Designing a minibinder against a Rhodospirillales DUF6314 protein

An arginine on one of the target's strands marks this site, offering a binder both a positive charge and a long side chain to lean on. The target is a DUF6314 domain-containing protein from Rhodospirillales, possibly just one domain of it, and the binder has 73 residues in three helices. Every complex here is a computed model, and every outcome is a prediction drawn from those models, not a measurement.

Target sequence: MKELSKASAFPVYNLLSYLQGNWALTRKVSDLRLNIPGFLRGTIEITRQPEKGGRHVLAYREEGELQFGEYKEKVFRHYQFYFPVAHSALVLFSDGKIFHKLDLRTGFFKVEHLCKEDLYRGSFCVESSNAWLSEWKVSGPSKKLILENHCQRLK

Starting binder: NDDEKEEFAKRARKAIKKAEKLLKKASGGSPEERREIRKAAIQLYGFAYAAQFMELDEIEEEVMKVLDELRRV

Folding the sequences together gives this model.
Amino acid sequence: MKELSKASAFPVYNLLSYLQGNWALTRKVSDLRLNIPGFLRGTIEITRQPEKGGRHVLAYREEGELQFGEYKEKVFRHYQFYFPVAHSALVLFSDGKIFHKLDLRTGFFKVEHLCKEDLYRGSFCVESSNAWLSEWKVSGPSKKLILENHCQRLK
Amino acid sequence: NDDEKEEFAKRARKAIKKAEKLLKKASGGSPEERREIRKAAIQLYGFAYAAQFMELDEIEEEVMKVLDELRRV
């Protein structure tokens, strides 16, 4: 897997328009304490929602099948993206709490989020008009894992 | 999708009970016992990861407690 870097990024000036739509998702889950990797294959649906405070909102809905060895489980994840401007978003958990910001005008963006004692470090890289990558490194007292995501636009 | 979350929680708690029984029986670390403990640990790890992603914090905490105990055996 190629390491994410700014040098290979595709700039996105209208983040709202770029994200809206349907995406095929693959995710590799690597836990340093587990000898086998986890995988998720699924889809992301990003759809326009009613505006809040005169600003655009997108709903992010991820669904897929998670696999660790013989363990398989259907999973889902929801976020809201709030857009004060078209080129950057505030990403919210389903309960409205802030997760992180996102700004891909250079095609690359790094974020950090502290959830209790777990530090989430995220990196985003846009490969093209139809593909983007992300990586999350999570460190905490009981967690040490890497998530590698590839998102490919569906027709 | 509250129904899917409830069904997930039931499966996770069933796996927790199975793992707790393994912890009570663990005594000498036979190859069979180690294999069963590893299978349970992988299963519980999967449940913990899934619970985190579905924002089921209580279930994640319950699973992680038993998973941590399994890892120490």

That arginine is the target's Arg77, and the end of the binder's helix 2 rests against it. The rest of that helix crosses a hydrophobic patch that includes the target's Val29, Leu66 and Phe68. Helix 1 meets the target's Glu73 and Phe76, and helix 3 reaches its Lys143. Each step alters the running best, initially the starting design, and is judged against it.

We begin with Glu55 to Gln, in the loop after helix 2, and engagement with the target likely remains steady. Glutamate lies against the target's Arg77 and hydrogen-bonds to Ser94; glutamine keeps Arg77 and trades Ser94 for Phe93. The binder's Gln52 also loses its hydrogen bond to Lys143. The charge at 55 seems dispensable, and the starting design stays.

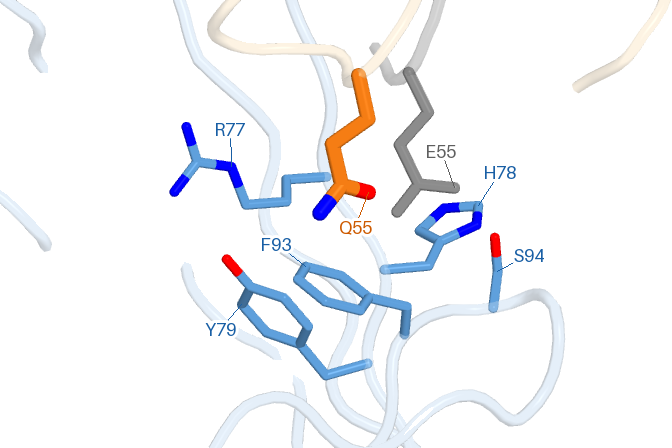
Glu55 to Gln near the target's Arg77, Phe93 and Ser94, with the old side chain gray, the new one orange and target residues blue. The close-ups each come from a single predicted structure, whose polar contacts are dashed; the description keeps to bonds found in a majority of the models.

With Tyr49 to Ile in helix 2, the binder's hold is predicted to tighten greatly. Tyrosine covers the target's Val29, Leu66, Phe68 and Leu147, while isoleucine sits on Leu66, Phe68 and Leu145. The binder's Ala50 now reaches Glu73, and its Phe53 reaches Val29. A compact, nonpolar side chain probably lets the helix settle better on this greasy patch. This becomes the running best.

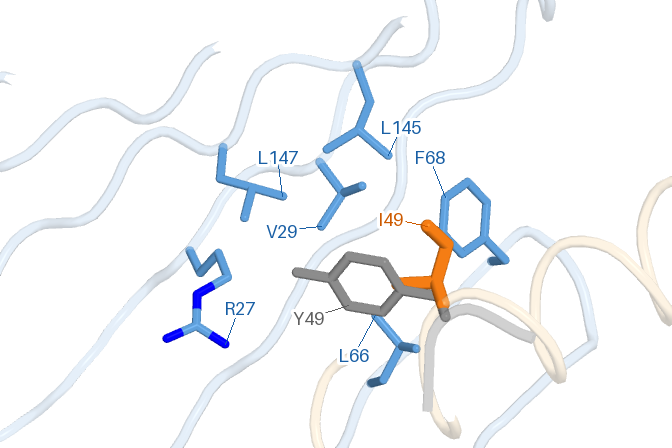
Tyr49 to Ile among the target's Val29, Leu66, Phe68, Leu145 and Leu147.

As for Lys5 to Arg together with Ile42, Phe47 and Phe53 each to Leu, the model has this binder holding more loosely. Leu53 keeps the target's Arg27, Leu66 and Arg77 but gives up Val29, Leu40, Val75 and Leu147, and Leu42 only grazes Ile36. Arg5 stays on Phe76 and Leu47 on Tyr71, while the binder's Gln52 loses its backbone hydrogen bond with Arg77. Thinner packing is a plausible cause, though no single substitution can be blamed, and the set is dropped.

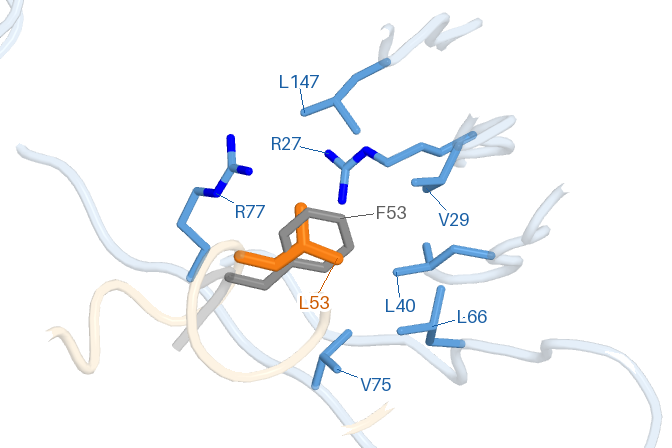
Phe53 to Leu, with the target's Arg27, Val29, Leu40, Leu66, Val75 and Arg77.

For Tyr45 to Arg with Met54 to Ile, both in helix 2, the model estimates sharply diminished binding. Tyrosine hydrogen-bonds to the target's Asp31 and lies across Leu34 and Phe68. Arginine keeps the two hydrophobic partners but loses Asp31, despite its complementary charge. Ile54 retains Phe76 and lets go of Val75. Either loss could matter, and neither substitution is kept.

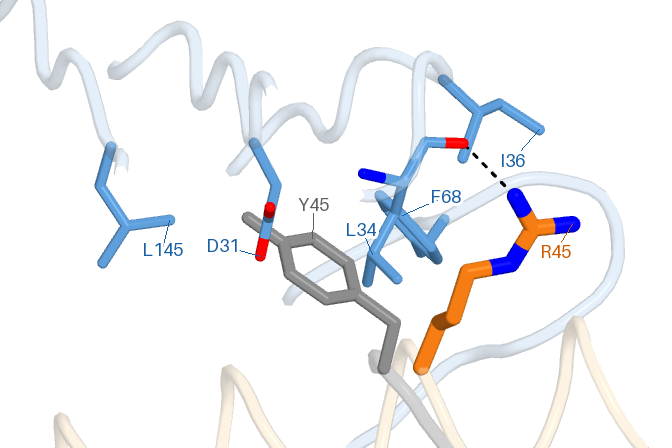
Tyr45 to Arg beside the target's Asp31, Leu34 and Phe68.

Following Phe53 to Tyr and Met54 to Leu, the modelled complex shows impaired binding. Tyr53 gains hydrogen bonds to the target's Arg27 and Glu62 but leaves Val29, Leu66 and Leu147. Leu54, like isoleucine, misses Val75, so branched side chains may lack methionine's reach. The running best stands.

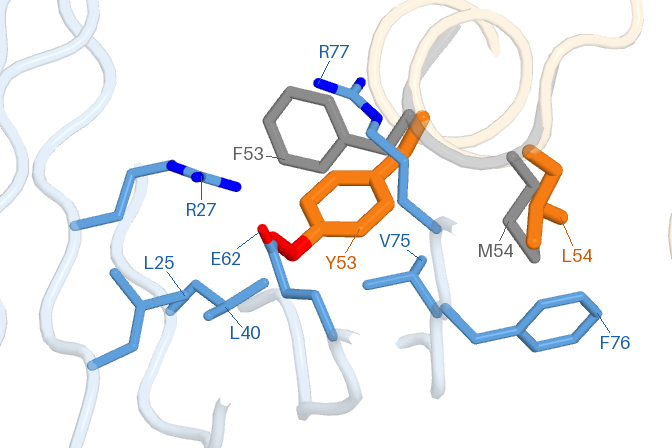
Phe53 to Tyr and Met54 to Leu, with the target's Arg27, Glu62, Val75, Phe76 and Arg77.

With Met54 to Gln alone, engagement likely fades. Glutamine still touches the target's Val75 and Phe76, so reach is not everything: a polar amide is probably a poorer partner for them than methionine's thioether. Elsewhere the binder's Lys5 leaves Phe76 and its Ala50 leaves Glu73, though its Glu4 gains a salt bridge to Arg61. Methionine stays.

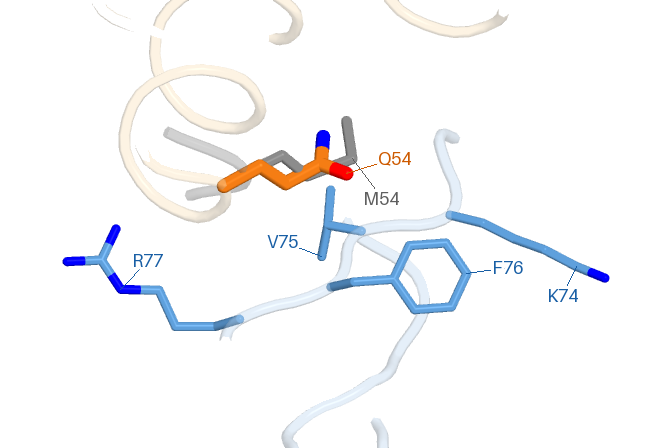
Met54 to Gln beside the target's Val75 and Phe76.

When Glu55 to Gln is paired with Met64 to Tyr in helix 3, the hold is expected to tighten. Gln55 again exchanges the target's Ser94 for Phe93 and rests on Arg77. Where methionine touches only Ser142, the tyrosine ring also covers Lys143, and the binder's Ile49 picks up Val29. Since Gln55 was neutral in an earlier background, tyrosine is the likelier contributor. Both enter the running best.

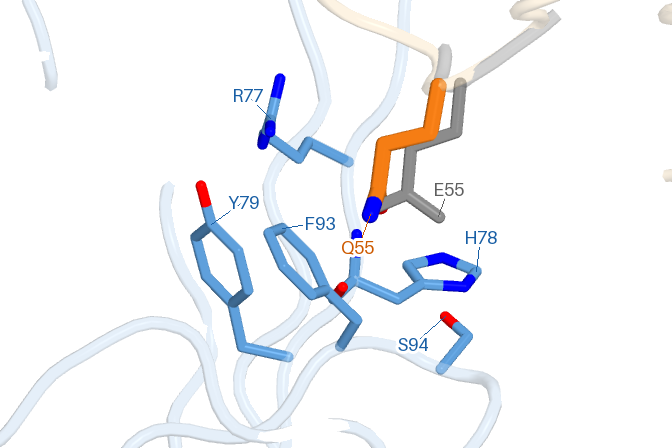
Glu55 to Gln near the target's Arg77, Phe93 and Ser94.

On Lys25 to Asn with Tyr64 to Arg, the prediction is binding much like that of the running best. Position 25, in helix 1, has no stable target contact either way. Arg64 still lies along the target's Lys143 and hydrogen-bonds to the backbone of Ser142, so an aromatic ring is apparently not the only way to engage this loop edge. The pair is not carried forward.

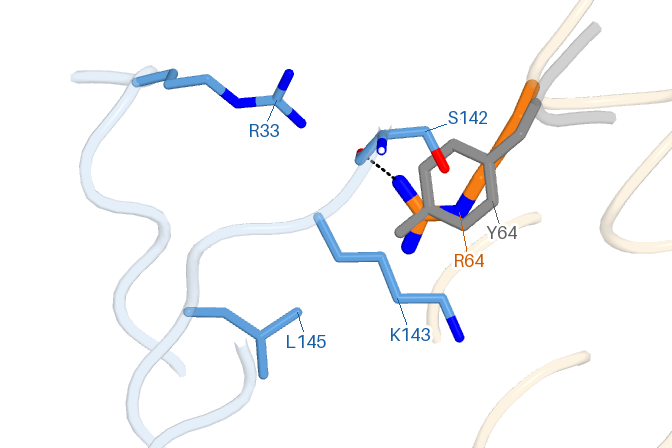
Tyr64 to Arg beside the target's Ser142 and Lys143.

The next step combines Asn1 to Asp, Glu4 to Arg, Ala41 to Ile and Phe53 to Glu, and the model estimates a boost in binding. Glu53 gives up the ring's contacts with the target's Val29, Leu40 and Leu147 but forms salt bridges with Arg27 and Arg77, despite having Glu62 nearby. Arg4, in helix 1, pairs with Glu63 and lies against Phe76, which glutamate only brushed. Asp1 and Ile41 merely skim Phe76 and Leu34, respectively. The new charge pairs are the natural explanation, though neither position is tested alone. All four substitutions join the running best.

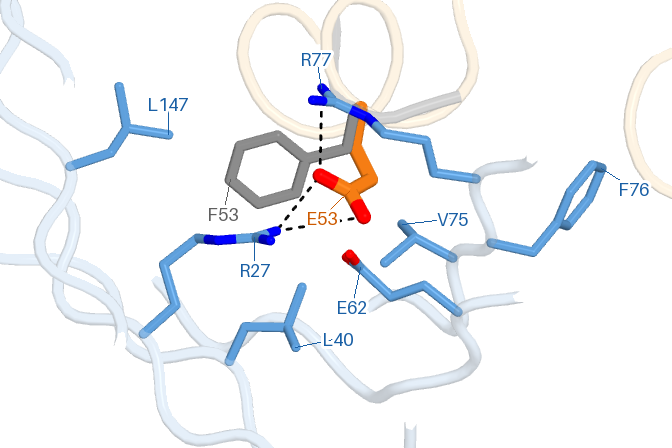
Phe53 to Glu with the target's Arg27, Glu62, Val75 and Arg77.

Following Lys5 to Leu and Ala50 to Val, predicted binding is severely impaired. Leu5 sits on the target's Phe76 as lysine does. Alanine touches just Glu73, whereas valine presses on Leu66, Tyr71 and Val75 too. More contact need not mean a better fit, and I suspect the extra bulk crowds helix 2 against the strands. Both are discarded.

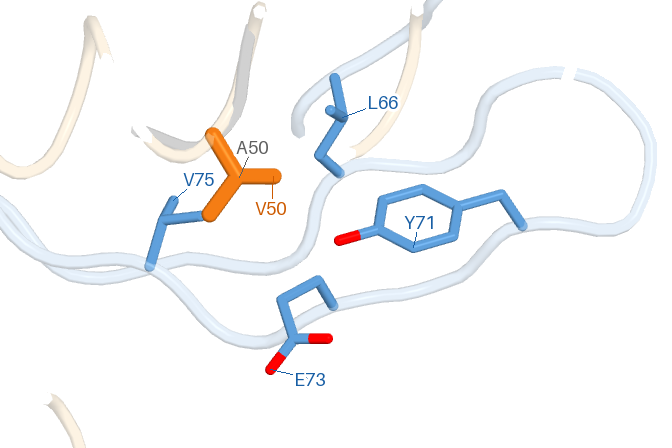
Ala50 to Val among the target's Leu66, Tyr71, Glu73 and Val75.

With Phe47 to Val and Gln52 to Met, engagement likely holds level. Valine still meets the target's Tyr71. Methionine swaps the hydrogen bond to Lys143 for nonpolar contact with Leu145 and preserves the backbone bond with Arg77. Neither the ring at 47 nor the amide at 52 looks essential, but the running best is unchanged.

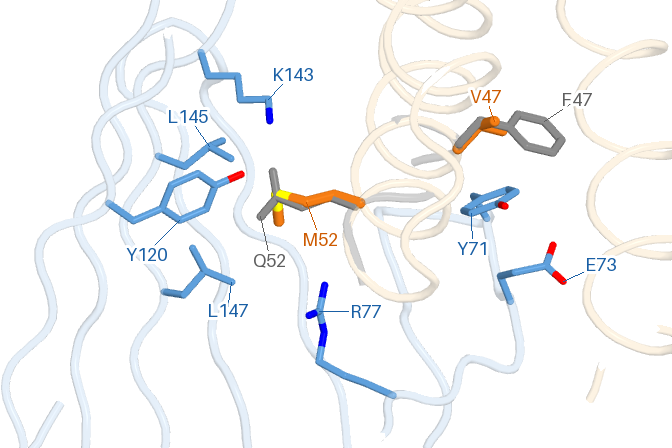
Gln52 to Met and Phe47 to Val, with the target's Tyr71, Arg77, Lys143 and Leu145.

Given Gly46 to Val, Gln52 to Leu, Gln55 to Leu and Glu60 to Asp, the hold is expected to loosen drastically. Val46 pushes against the target's Phe68, Tyr71 and Glu73 where glycine made only glancing contacts, and the binder's Phe47 comes off Tyr71. Leu52 touches Tyr120 but bonds to neither Arg77 nor Lys143. Leu55 rests on Phe93, and Asp60 keeps the salt bridge to Lys143. Crowding at 46 and the lost bonds at 52 are both suspects, and nothing is retained.

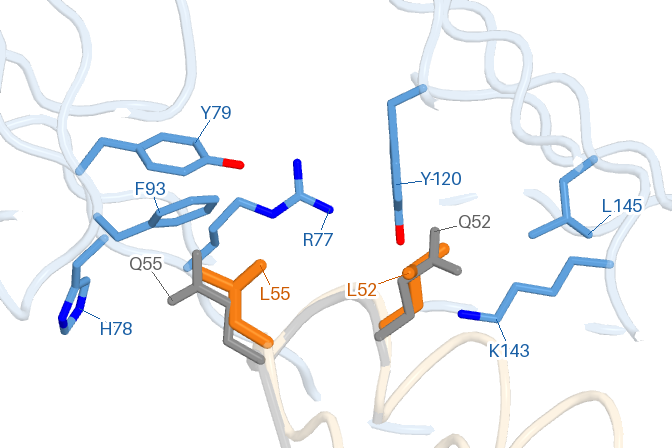
Gln52 to Leu and Gln55 to Leu, with the target's Arg77, Phe93, Tyr120 and Lys143.

As for Ser30 to Asp, this binder is predicted to hold about as tightly as the running best. The position lies in the loop between helices 1 and 2, and neither residue makes lasting contact with the target. Serine remains.

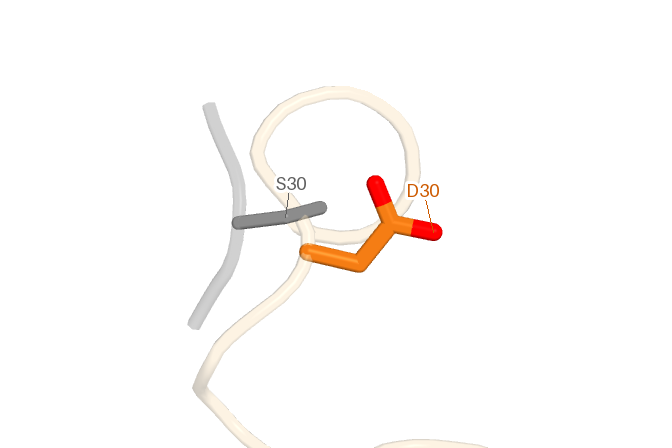
Ser30 to Asp, with no target residue near enough to draw.

For Lys5 to Val, Tyr45 to Ile, Phe47 to Trp and Ala50 to Met, the model estimates a steep fall in binding. Val5 and Ile45 keep their predecessors' partners, so their contacts explain little. Trp47 loses the target's Tyr71, while Met50 extends beyond Glu73 to Leu66 and Val75. Crowding at 50 would fit again, although both enlargements there come with a change at Lys5. The set is dropped.

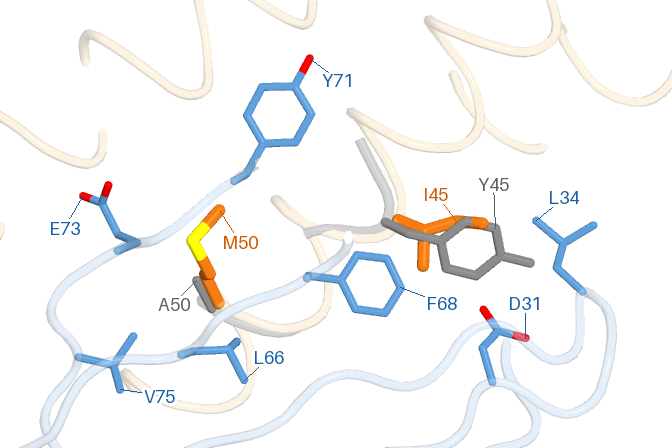
Tyr45 to Ile and Ala50 to Met, with the target's Asp31, Leu34, Leu66, Phe68, Glu73 and Val75.

Following Tyr64 to Lys and Asp68 to Glu in helix 3, the computed complex shows weaker binding. Lys64 puts its charge near the target's Lys143 without the packing that tyrosine and arginine both supply. Glu68 gives up the hydrogen bond to Ser142 and only brushes Arg33. The binder's Glu61 also loses its salt bridge to Lys116, and its Gln52 the backbone bond with Arg77. Helix 3 seems less well anchored, and the running best stays.

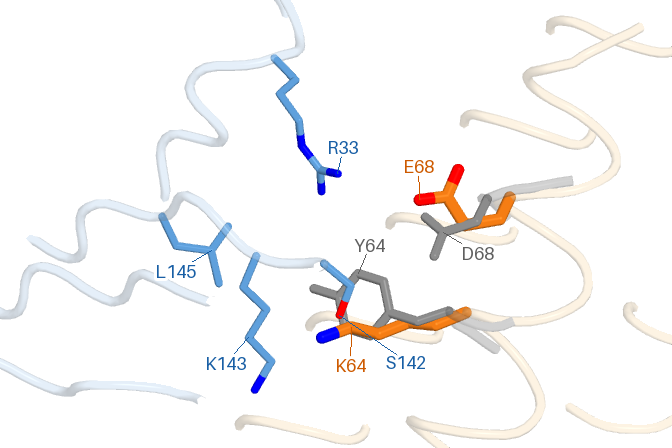
Tyr64 to Lys and Asp68 to Glu, with the target's Arg33, Ser142 and Lys143.

With Arg4 to Glu, Gln52 to Trp, Gln55 to Phe and Arg71 to Tyr, engagement likely fades badly. Glu4 forfeits the salt bridge to the target's Glu63. Trp52 lies against Arg77, Tyr120 and Leu147 and hydrogen-bonds to Tyr120, but loses the bonds with Arg77 and Lys143. Phe55 spreads over Arg77, Tyr79 and Phe93, and the binder's new Tyr71 rests on Arg33, removing a like-charge pairing. The added aromatic surface apparently cannot make up for the lost polar anchors, and none of it is kept.

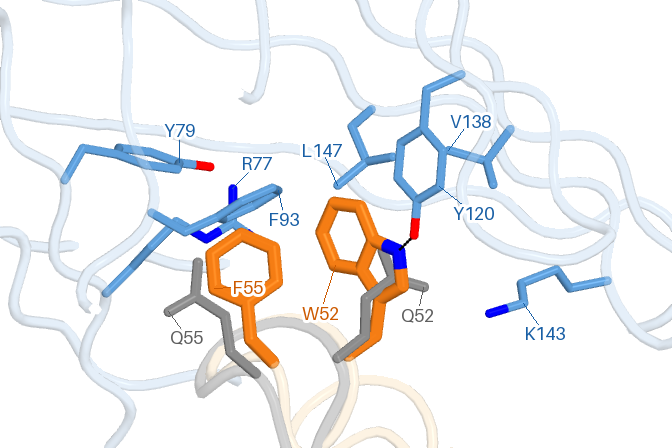
Gln52 to Trp and Gln55 to Phe, with the target's Arg77, Tyr79, Phe93, Tyr120 and Leu147.

The best design overall is therefore the one from the ninth step, carrying Asp1, Arg4, Ile41, Ile49, Glu53, Gln55 and Tyr64. It is predicted to bind far better than the start, and its interface is modelled with confidence.

Final binder: DDDRKEEFAKRARKAIKKAEKLLKKASGGSPEERREIRKAIIQLYGFAIAAQEMQLDEIEEEVYKVLDELRRV

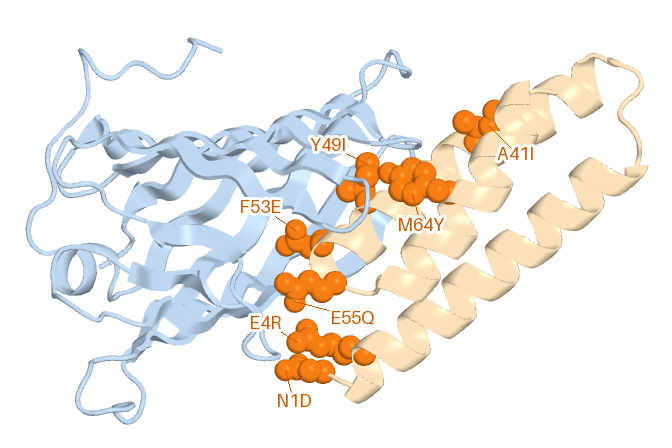
The final complex, target pale blue and binder pale orange, with side chains that differ from the start as orange spheres.

What the predictions favor is a close-fitting helix 2 with charge pairs around it. The clearest preferences are isoleucine over tyrosine at binder position 49, on the target's Val29, Leu66 and Phe68, and methionine at 54, on Val75 and Phe76. Grouped substitutions suggest, less firmly, keeping Gly46 and Ala50 small and retaining Tyr45. Position 52 appears to need a side chain, such as glutamine or methionine, that leaves the backbone bond with Arg77 intact.

Around that core, the models favor glutamate at 53 for the target's Arg27 and Arg77, arginine at 4 for its Glu63, and tyrosine or arginine at 64 against its Ser142 and Lys143, with the binder's Glu60, Glu61 and Asp68 supplying further polar contacts. They argue against bulk where helix 2 lies closest to the strands, a polar residue at 54, and trading hydrogen bonds and salt bridges for large rings that simply touch more of the target.